Client: The target is the bacterial polar-differentiation response regulator DivK: MAKILIVEDTPANMRLLIVILEKAGHRLLLAPVASEGILIAQQEQPDLILMDVQLPGMNGLEATRLLKADPVTQGIPVIAITAFAMSGDKEYFINAGCDGYLAKPIRYKELLAAVENALKK

The starting antibody Fv is: VH: QVQLQQSGTELKKPGASVKISCKATGYDLADYIMEWIKQRPGHGLEWIGEIFPIIDYINYNENFKGKATFTANTSSNTVYMQLSSLTSEDSAVYYCARLNSDDDEYYWGQGTLVTVSA VL: DIVMTQSQKFMSTSVGDRVSVTCKASQNVYNFLAWYQEKPGQSPKTLIYSASKRASGVPDRFTGSASGTDFTLTITNVQSEDLAEYFCQQEFSTPYTFGGGTKLEIK

In silico complex, binder last:
Amino acid sequence: MAKILIVEDTPANMRLLIVILEKAGHRLLLAPVASEGILIAQQEQPDLILMDVQLPGMNGLEATRLLKADPVTQGIPVIAITAFAMSGDKEYFINAGCDGYLAKPIRYKELLAAVENALKK
Amino acid sequence: QVQLQQSGTELKKPGASVKISCKATGYDLADYIMEWIKQRPGHGLEWIGEIFPIIDYINYNENFKGKATFTANTSSNTVYMQLSSLTSEDSAVYYCARLNSDDDEYYWGQGTLVTVSA
Amino acid sequence: DIVMTQSQKFMSTSVGDRVSVTCKASQNVYNFLAWYQEKPGQSPKTLIYSASKRASGVPDRFTGSASGTDFTLTITNVQSEDLAEYFCQQEFSTPYTFGGGTKLEIK
């Protein structure tokens, strides 16, 4: 059981992540907006952040850079969720400081494996 | 192409039960959340609940716990909703719908009319 | 439960007009709001998701907007086939509640 922050502005994607991760026994914090996600990360100190890259306003890579630059949150692993990995651009996520990535469409087993791997760090 | 095809009209007496089917074609239903929605004239739309078969996840609206039961047969790509202890308040059109999708495509079944009368 | 309120149950308009259907949430639902169209004799159809994004195949004369907890579906250049009932639904917190609906009549 881990405390996981989900930063996602699309209802369908948020619901899918909630359903899978709650069924796996995790406690969830939800942020439809990246700036709120950063505040929740600072206040609640989740064990893991799932960050959708394609967010309106501040995109998820910019949010990840801010989290990794802040001593309060820099130690929290971040998994990027994006359609970009289908284009082969996964290096962008690593360079932004992401600790992992998941390509859309999200598959149940791939999500759980990525979460388990990130929580072992 | 994706389609959600529901079973036909049901005429029932009070106290009976009914089982409505929703067959998906064009995708594997096990990989997606399926929702059930009730429509009564004058009462609008009510979310009954959802099922996600691949992880055996079901969530009911509190107002429908004990009334509705969801099941799935993944080999026939079909979800079911059973309504128990029918009353006249259960007379409605019932929809299955895929309103949660990682490709942002949305589908509604054609609806199943259930009529409960003595 | 989050209450979704569509204060106008009926609206009447003419072909070519501009109309707005409103929906208010009892608490913040962010952009987790959908709009559905139900034409007579047909099942509902998703028009708008994420408060402002059009579903595939929906004409651009349908637009969704939001201000806080107030949501608006705007139909410009109304056509005769827009005769329908329109529903909002919040998708933020279960149960995913619907507004009461607004019936649009075309003269």

Where do they meet?

Consultant: On a largely helical surface. H: and L: mark the antibody's heavy and light chains, and target residues are unprefixed. Numbering runs sequentially along each chain. Heavy CDR2 covers Leu16, Val19, Ile20, Lys23 and Tyr108, while light CDR1 lies against Asp9 through Pro11, Met14 and Pro32. Arg15 forms salt bridges with H:Glu35 and H:Glu50. All structures and binding effects here are computed and would need confirming by experiment.

Client: Do H:aspartate 56 to glycine, L:tyrosine 30 to isoleucine and L:phenylalanine 32 to proline reduce binding?

Consultant: Yes, predicted binding falls sharply. Originally, H:Asp56 makes a backbone hydrogen bond to Lys23, L:Tyr30 hydrogen-bonds to Glu36, and L:Phe32 covers the patch around Pro11. The candidate has no reliable pose, so lost aromatic packing is only a possible cause.

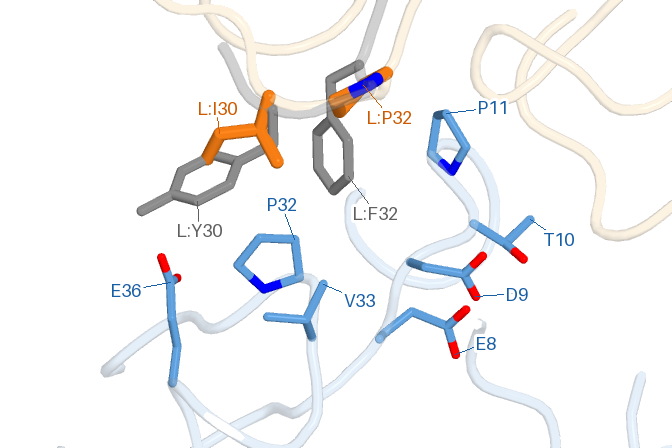
L:phenylalanine 32 to proline and L:tyrosine 30 to isoleucine near Pro11, Pro32 and Glu36, with old side chains gray, new ones orange and target residues blue. The close-ups each come from a single predicted structure, whose polar contacts are dashed; only those that persist from model to model count as bonds in the text.

Client: Is H:isoleucine 55 to tryptophan with L:asparagine 31 to arginine a favourable change?

Consultant: No, it is predicted to be very unfavourable. H:Ile55 nestles among Val19, Ile20, Lys23 and Tyr108, and L:Asn31 hydrogen-bonds to Asp9's backbone. Larger replacements may not fit, though their placement is uncertain.

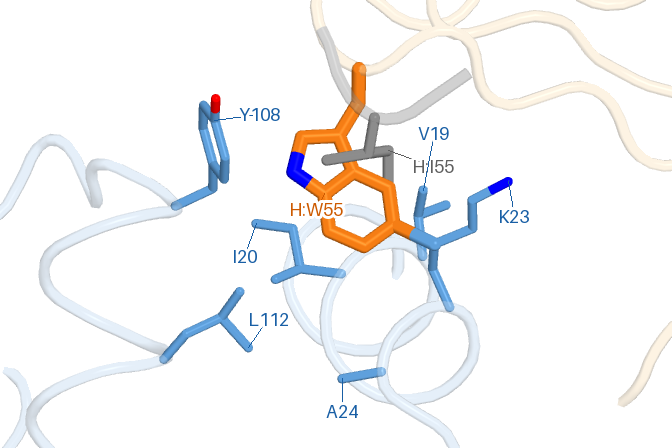
H:isoleucine 55 to tryptophan beside Val19, Ile20, Lys23 and Tyr108.

Client: Which way do H:isoleucine 54 to threonine, H:aspartate 102 to serine, L:asparagine 31 to glutamate and L:serine 50 to phenylalanine push binding?

Consultant: Steeply downward, in the prediction. H:Ile54 originally meets Tyr108, while H:Asp102 and L:Ser50 only graze the target. Glutamate might repel Asp9, but no dependable structure emerges to support that.

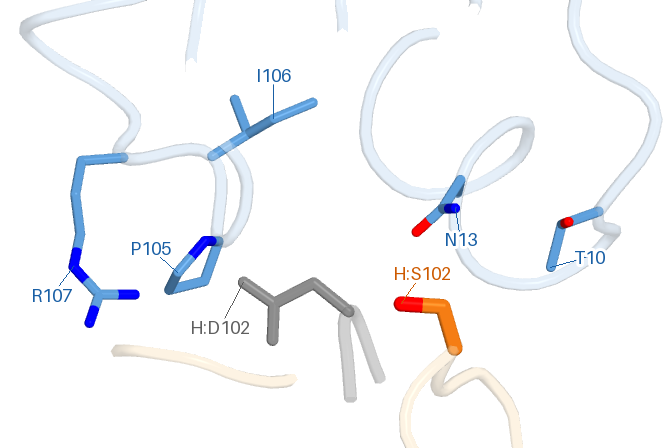
H:aspartate 102 to serine, overlaid on the earlier pose near Asn13 and Pro105.

Client: Do H:glutamate 35 to glutamine, H:phenylalanine 52 to arginine, L:phenylalanine 32 to isoleucine and L:tyrosine 96 to phenylalanine weaken binding?

Consultant: Yes, modelled binding is far weaker. The new arrangement is unresolved, but glutamine cannot keep the Arg15 salt bridge, and arginine brings charge where H:Phe52 covers hydrophobic Leu16, Val19 and Ile20. Either could hurt.

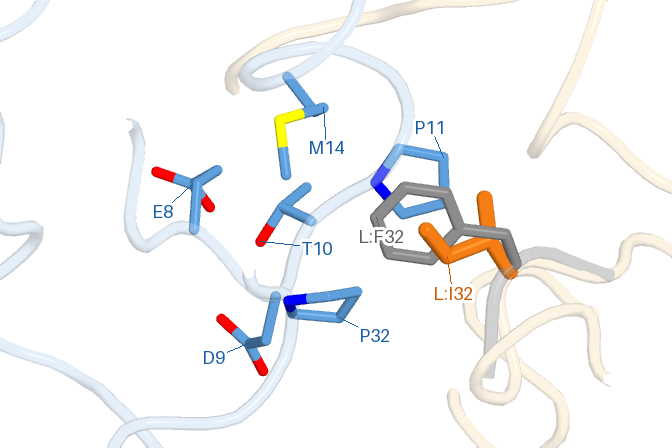
L:phenylalanine 32 to isoleucine, overlaid on the earlier pose near Pro11 and Met14.

Client: Are H:phenylalanine 52 to valine, H:serine 101 to asparagine, L:tyrosine 30 to phenylalanine and L:phenylalanine 32 to leucine favourable together?

Consultant: No, the computed effect is strongly unfavourable. Valine and leucine offer less surface than the rings they replace, and L:Phe30 lacks a hydroxyl for Glu36. Without a trustworthy pose, these explanations remain tentative.

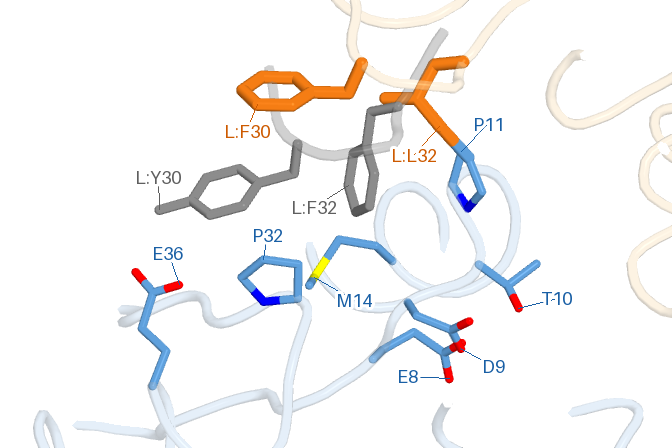
L:phenylalanine 32 to leucine and L:tyrosine 30 to phenylalanine near Met14, Pro32 and Glu36.

Client: Where do H:tyrosine 57 to histidine and H:serine 101 to glutamine move binding?

Consultant: Upward, by prediction, making this candidate the running best. Histidine keeps tyrosine's contact with Val19. Serine only brushes Ala12 and Asn13, whereas the longer glutamine rests against Leu16. That reach may help, although the substitutions' effects cannot be separated.

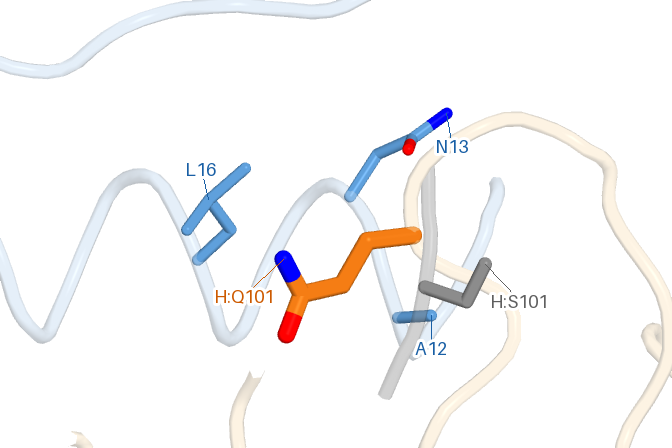
H:serine 101 to glutamine beside Ala12, Asn13 and Leu16.

Client: On that background, do H:aspartate 31 to glycine, H:isoleucine 55 to valine, L:tyrosine 30 to glutamate and L:phenylalanine 32 to arginine reduce binding?

Consultant: Yes, a large loss is expected. H:Asp31 has no stable partner, but valine shortens a well-packed side chain, and charges replace the rings against Pro32. Packing plausibly suffers, though the model settles on no clear pose.

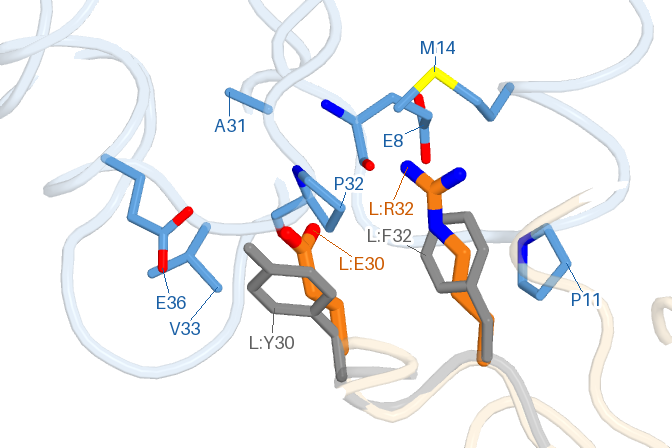
L:phenylalanine 32 to arginine and L:tyrosine 30 to glutamate, overlaid on the earlier pose near Pro32 and Glu36.

Client: Would L:phenylalanine 32 to tryptophan, L:phenylalanine 92 to proline and L:tyrosine 96 to histidine favour binding?

Consultant: No, they are predicted to harm it greatly. Tryptophan trades Asp9 and Thr10 for Leu30 and Ala31, proline gives up Pro32, and histidine stays against Arg15. The links from H:Glu35 to Arg15 and L:Asn31 to Asp9 disappear. New H:Gln101 contacts with Pro105 and Ile106 apparently cannot compensate.

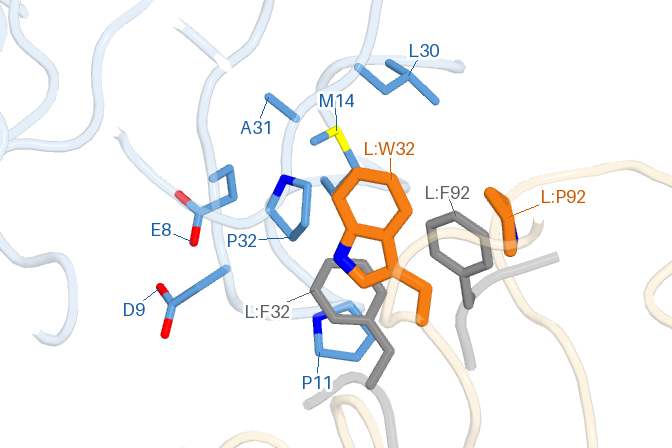
L:phenylalanine 32 to tryptophan and L:phenylalanine 92 to proline near Met14, Leu30 and Pro32.

Client: In which direction do H:isoleucine 54 to leucine, L:phenylalanine 92 to glutamate and L:tyrosine 96 to isoleucine push binding?

Consultant: Far downward, as modelled. Leucine retains Tyr108, but the light-chain replacements abandon Pro32 and Arg15, suggesting that those rings supply useful packing. H:Glu35 also loses its salt bridge, and H:Ile55 leaves Ile20.

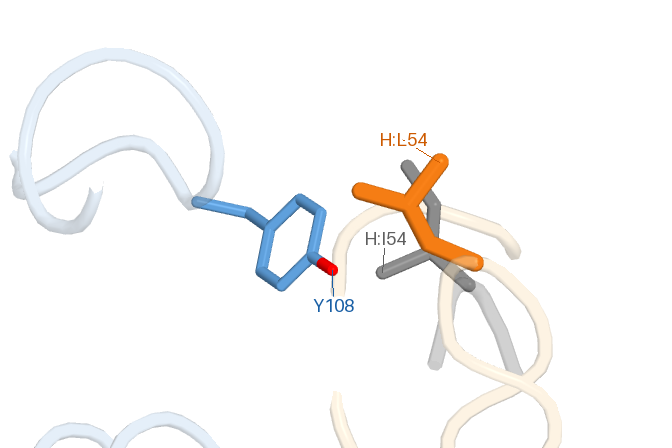
H:isoleucine 54 to leucine beside Tyr108.

Client: Do H:isoleucine 54 to threonine, L:asparagine 31 to glutamate, L:phenylalanine 32 to tyrosine and L:serine 50 to valine lower binding?

Consultant: Yes, predicted binding drops. Threonine keeps Tyr108 and valine meets Pro11. Tyrosine hydrogen-bonds to Glu8's backbone but uncovers Asp9 through Pro11, while glutamate forfeits asparagine's bond to Asp9. The losses along this stretch may outweigh the gains.

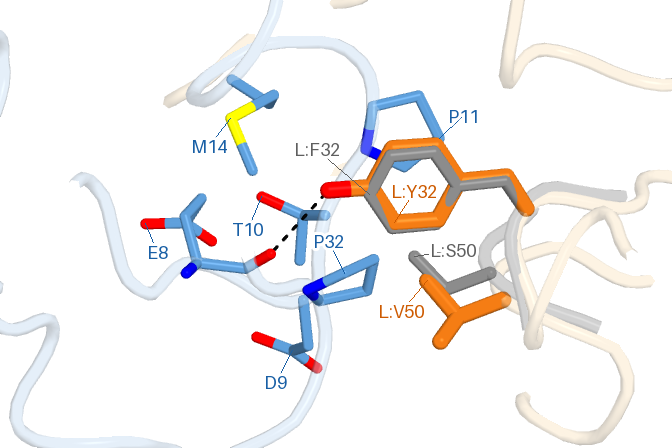
L:phenylalanine 32 to tyrosine and L:serine 50 to valine near Glu8, Asp9 and Pro11.

Client: Is combining H:aspartate 31 to glutamate, L:glutamate 91 to leucine, L:phenylalanine 92 to tryptophan and L:threonine 94 to valine favourable?

Consultant: Yes, the prediction is favourable, and this becomes the running best. At previously unengaged positions, H:Glu31 forms a salt bridge with Arg107 and L:Val94 leans on Arg15. Tryptophan extends beyond Pro32 to Met14 and Leu30, and leucine keeps Pro11. Arg15 loses its salt bridges to L:Glu91 and H:Glu35, so the added contacts seem to repay that cost collectively.

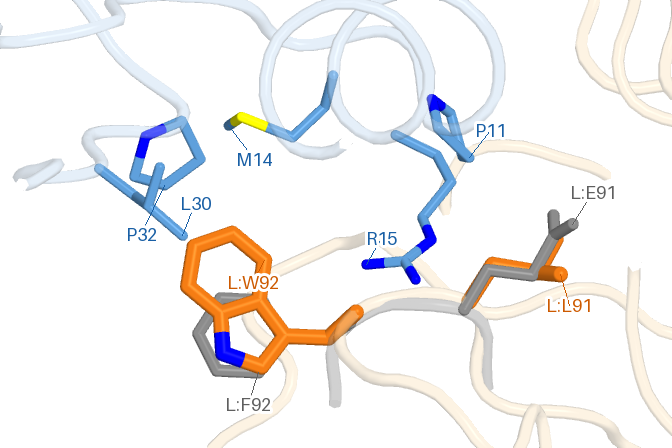
L:phenylalanine 92 to tryptophan and L:glutamate 91 to leucine near Pro11, Met14, Arg15 and Pro32.

Client: Which way does binding go with H:phenylalanine 52 to lysine, H:isoleucine 55 to leucine and L:valine 94 to serine?

Consultant: Downward, by computation. Lysine keeps Leu16 but exchanges Ile20 for Val19, leucine leaves Val19, and serine releases Arg15. Poorer hydrophobic coverage may be responsible, even though H:Glu35 regains its salt bridge and hydrogen bonds appear elsewhere.

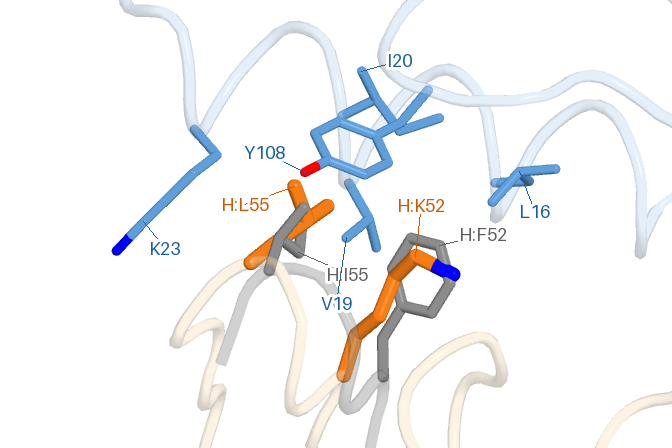
H:isoleucine 55 to leucine and H:phenylalanine 52 to lysine near Leu16, Val19 and Ile20.

Client: Do H:isoleucine 54 to leucine, H:isoleucine 55 to histidine, H:glutamine 101 to serine and H:aspartate 104 to proline reduce binding?

Consultant: Yes, expected binding falls a long way. Leucine loses Tyr108, histidine loses Val19 and Lys23, serine drops the backbone bond to Asn13, and proline leaves Pro11. Both heavy-chain loops appear to loosen their grip.

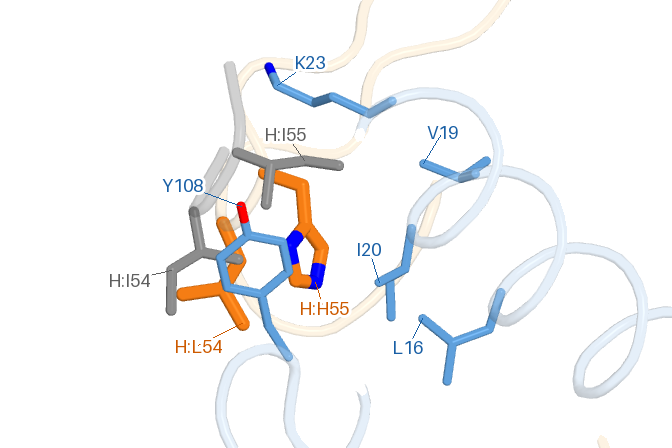
H:isoleucine 55 to histidine and H:isoleucine 54 to leucine near Ile20, Lys23 and Tyr108.

Client: Are H:tyrosine 32 to phenylalanine and H:glutamate 50 to tryptophan favourable?

Consultant: No, they are modelled as highly unfavourable. Phenylalanine sheds only glancing contacts with Pro105 and Arg107. Tryptophan touches Val19 but sacrifices the Arg15 salt bridge. That seems the likelier cause, despite H:Glu35 pairing with Arg15 again.

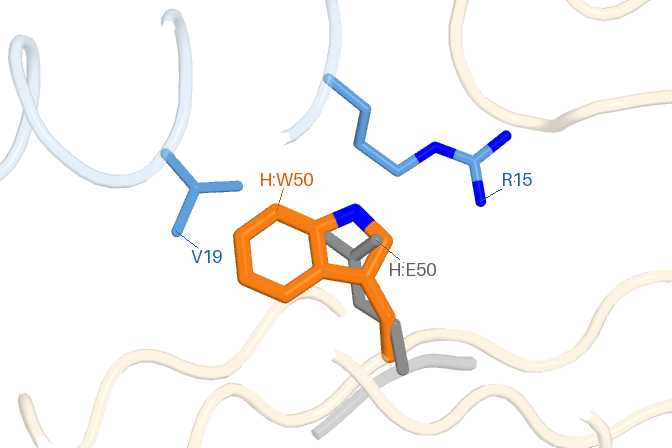
H:glutamate 50 to tryptophan beside Arg15 and Val19.

Client: In which direction do H:isoleucine 58 to threonine, H:aspartate 103 to asparagine and H:aspartate 104 to serine shift binding?

Consultant: Upward in the prediction, giving a new running best. Serine keeps Pro11 and adds a hydrogen bond to Ala12's backbone, asparagine now skims Thr10, and position H:58 remains unengaged. H:Gln101 gains a hydrogen bond to Asn13, while H:Ile33 and H:Phe52 regain Val19. Removing neighbouring negative charges may help heavy CDR3 settle.

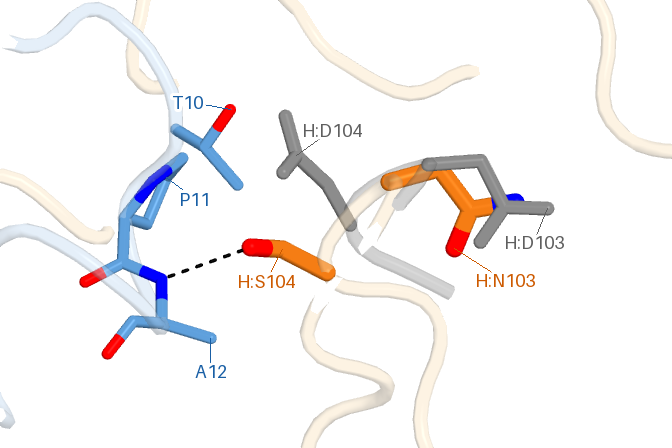
H:aspartate 104 to serine and H:aspartate 103 to asparagine near Thr10, Pro11 and Ala12.

Client: Do H:histidine 57 to tyrosine, H:leucine 99 to glutamine, H:glutamine 101 to glycine and L:tyrosine 96 to tryptophan weaken binding?

Consultant: Yes, computed binding declines. Tyrosine adds a hydrogen bond to Arg15, while H:Gln99 retains Ala12 and tryptophan retains Arg15. Glycine keeps the backbone bond to Asn13 but loses the side-chain bond and Ala12 packing. That may contribute, alongside H:Ile55 leaving Val19 and L:Trp92 leaving Met14.

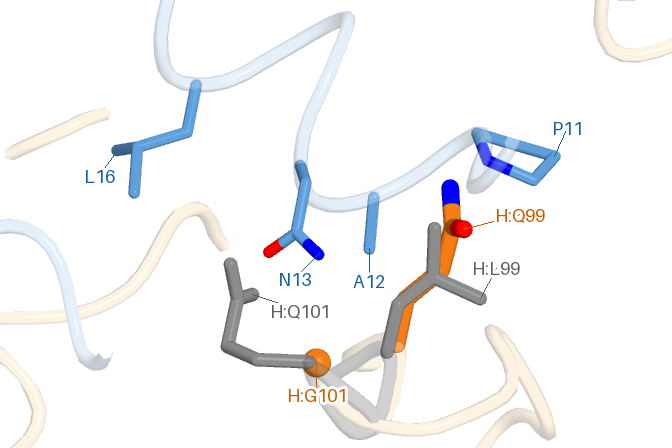
H:glutamine 101 to glycine and H:leucine 99 to glutamine near Ala12 and Asn13.

Client: Which candidate is best overall?

Consultant: The one carrying H:Glu31, H:His57, H:Thr58, H:Gln101, H:Asn103, H:Ser104, L:Leu91, L:Trp92 and L:Val94. It is predicted to bind far better than the start, with a confidently modelled interface.

Its sequence is: VH: QVQLQQSGTELKKPGASVKISCKATGYDLAEYIMEWIKQRPGHGLEWIGEIFPIIDHTNYNENFKGKATFTANTSSNTVYMQLSSLTSEDSAVYYCARLNQDNSEYYWGQGTLVTVSA VL: DIVMTQSQKFMSTSVGDRVSVTCKASQNVYNFLAWYQEKPGQSPKTLIYSASKRASGVPDRFTGSASGTDFTLTITNVQSEDLAEYFCQQLWSVPYTFGGGTKLEIK

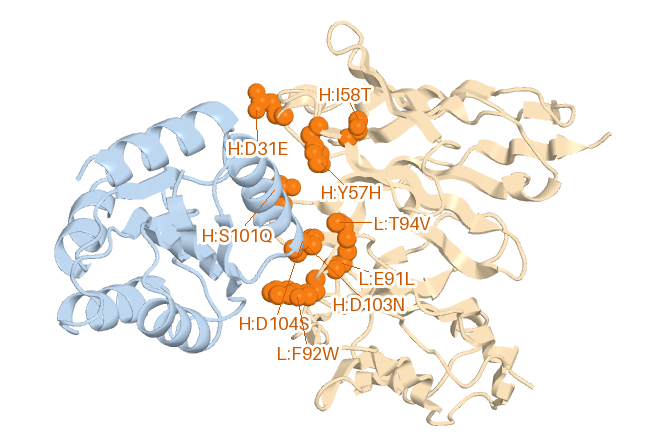
The final complex, with the target pale blue, the binder pale orange and side chains differing from the start as orange spheres.

Client: What does this target want from a binder?

Consultant: The predictions favour hydrophobic coverage on both sides of Arg15. H:Phe52, H:Ile54 and H:Ile55 cover the patch formed by Leu16, Val19, Ile20 and Tyr108. Aromatic L:Phe32 and L:Trp92, helped by L:Tyr30 and L:Leu91, cover Pro11, Met14 and Pro32. Arg15 itself pairs with acidic H:Glu50 and rests against H:Ile33, L:Val94 and L:Tyr96, while its other salt bridges appear dispensable. In heavy CDR3, neutral polar H:Gln101 and H:Ser104 suit hydrogen bonding to Asn13 and Ala12's backbone.

The predictions disfavour candidates that put charge on the hydrophobic patches, remove the rings at H:52 or L:92, or replace L:Phe32, H:Ile55 or H:Glu50. Because the substitutions always come in groups, each single-position preference remains an inference.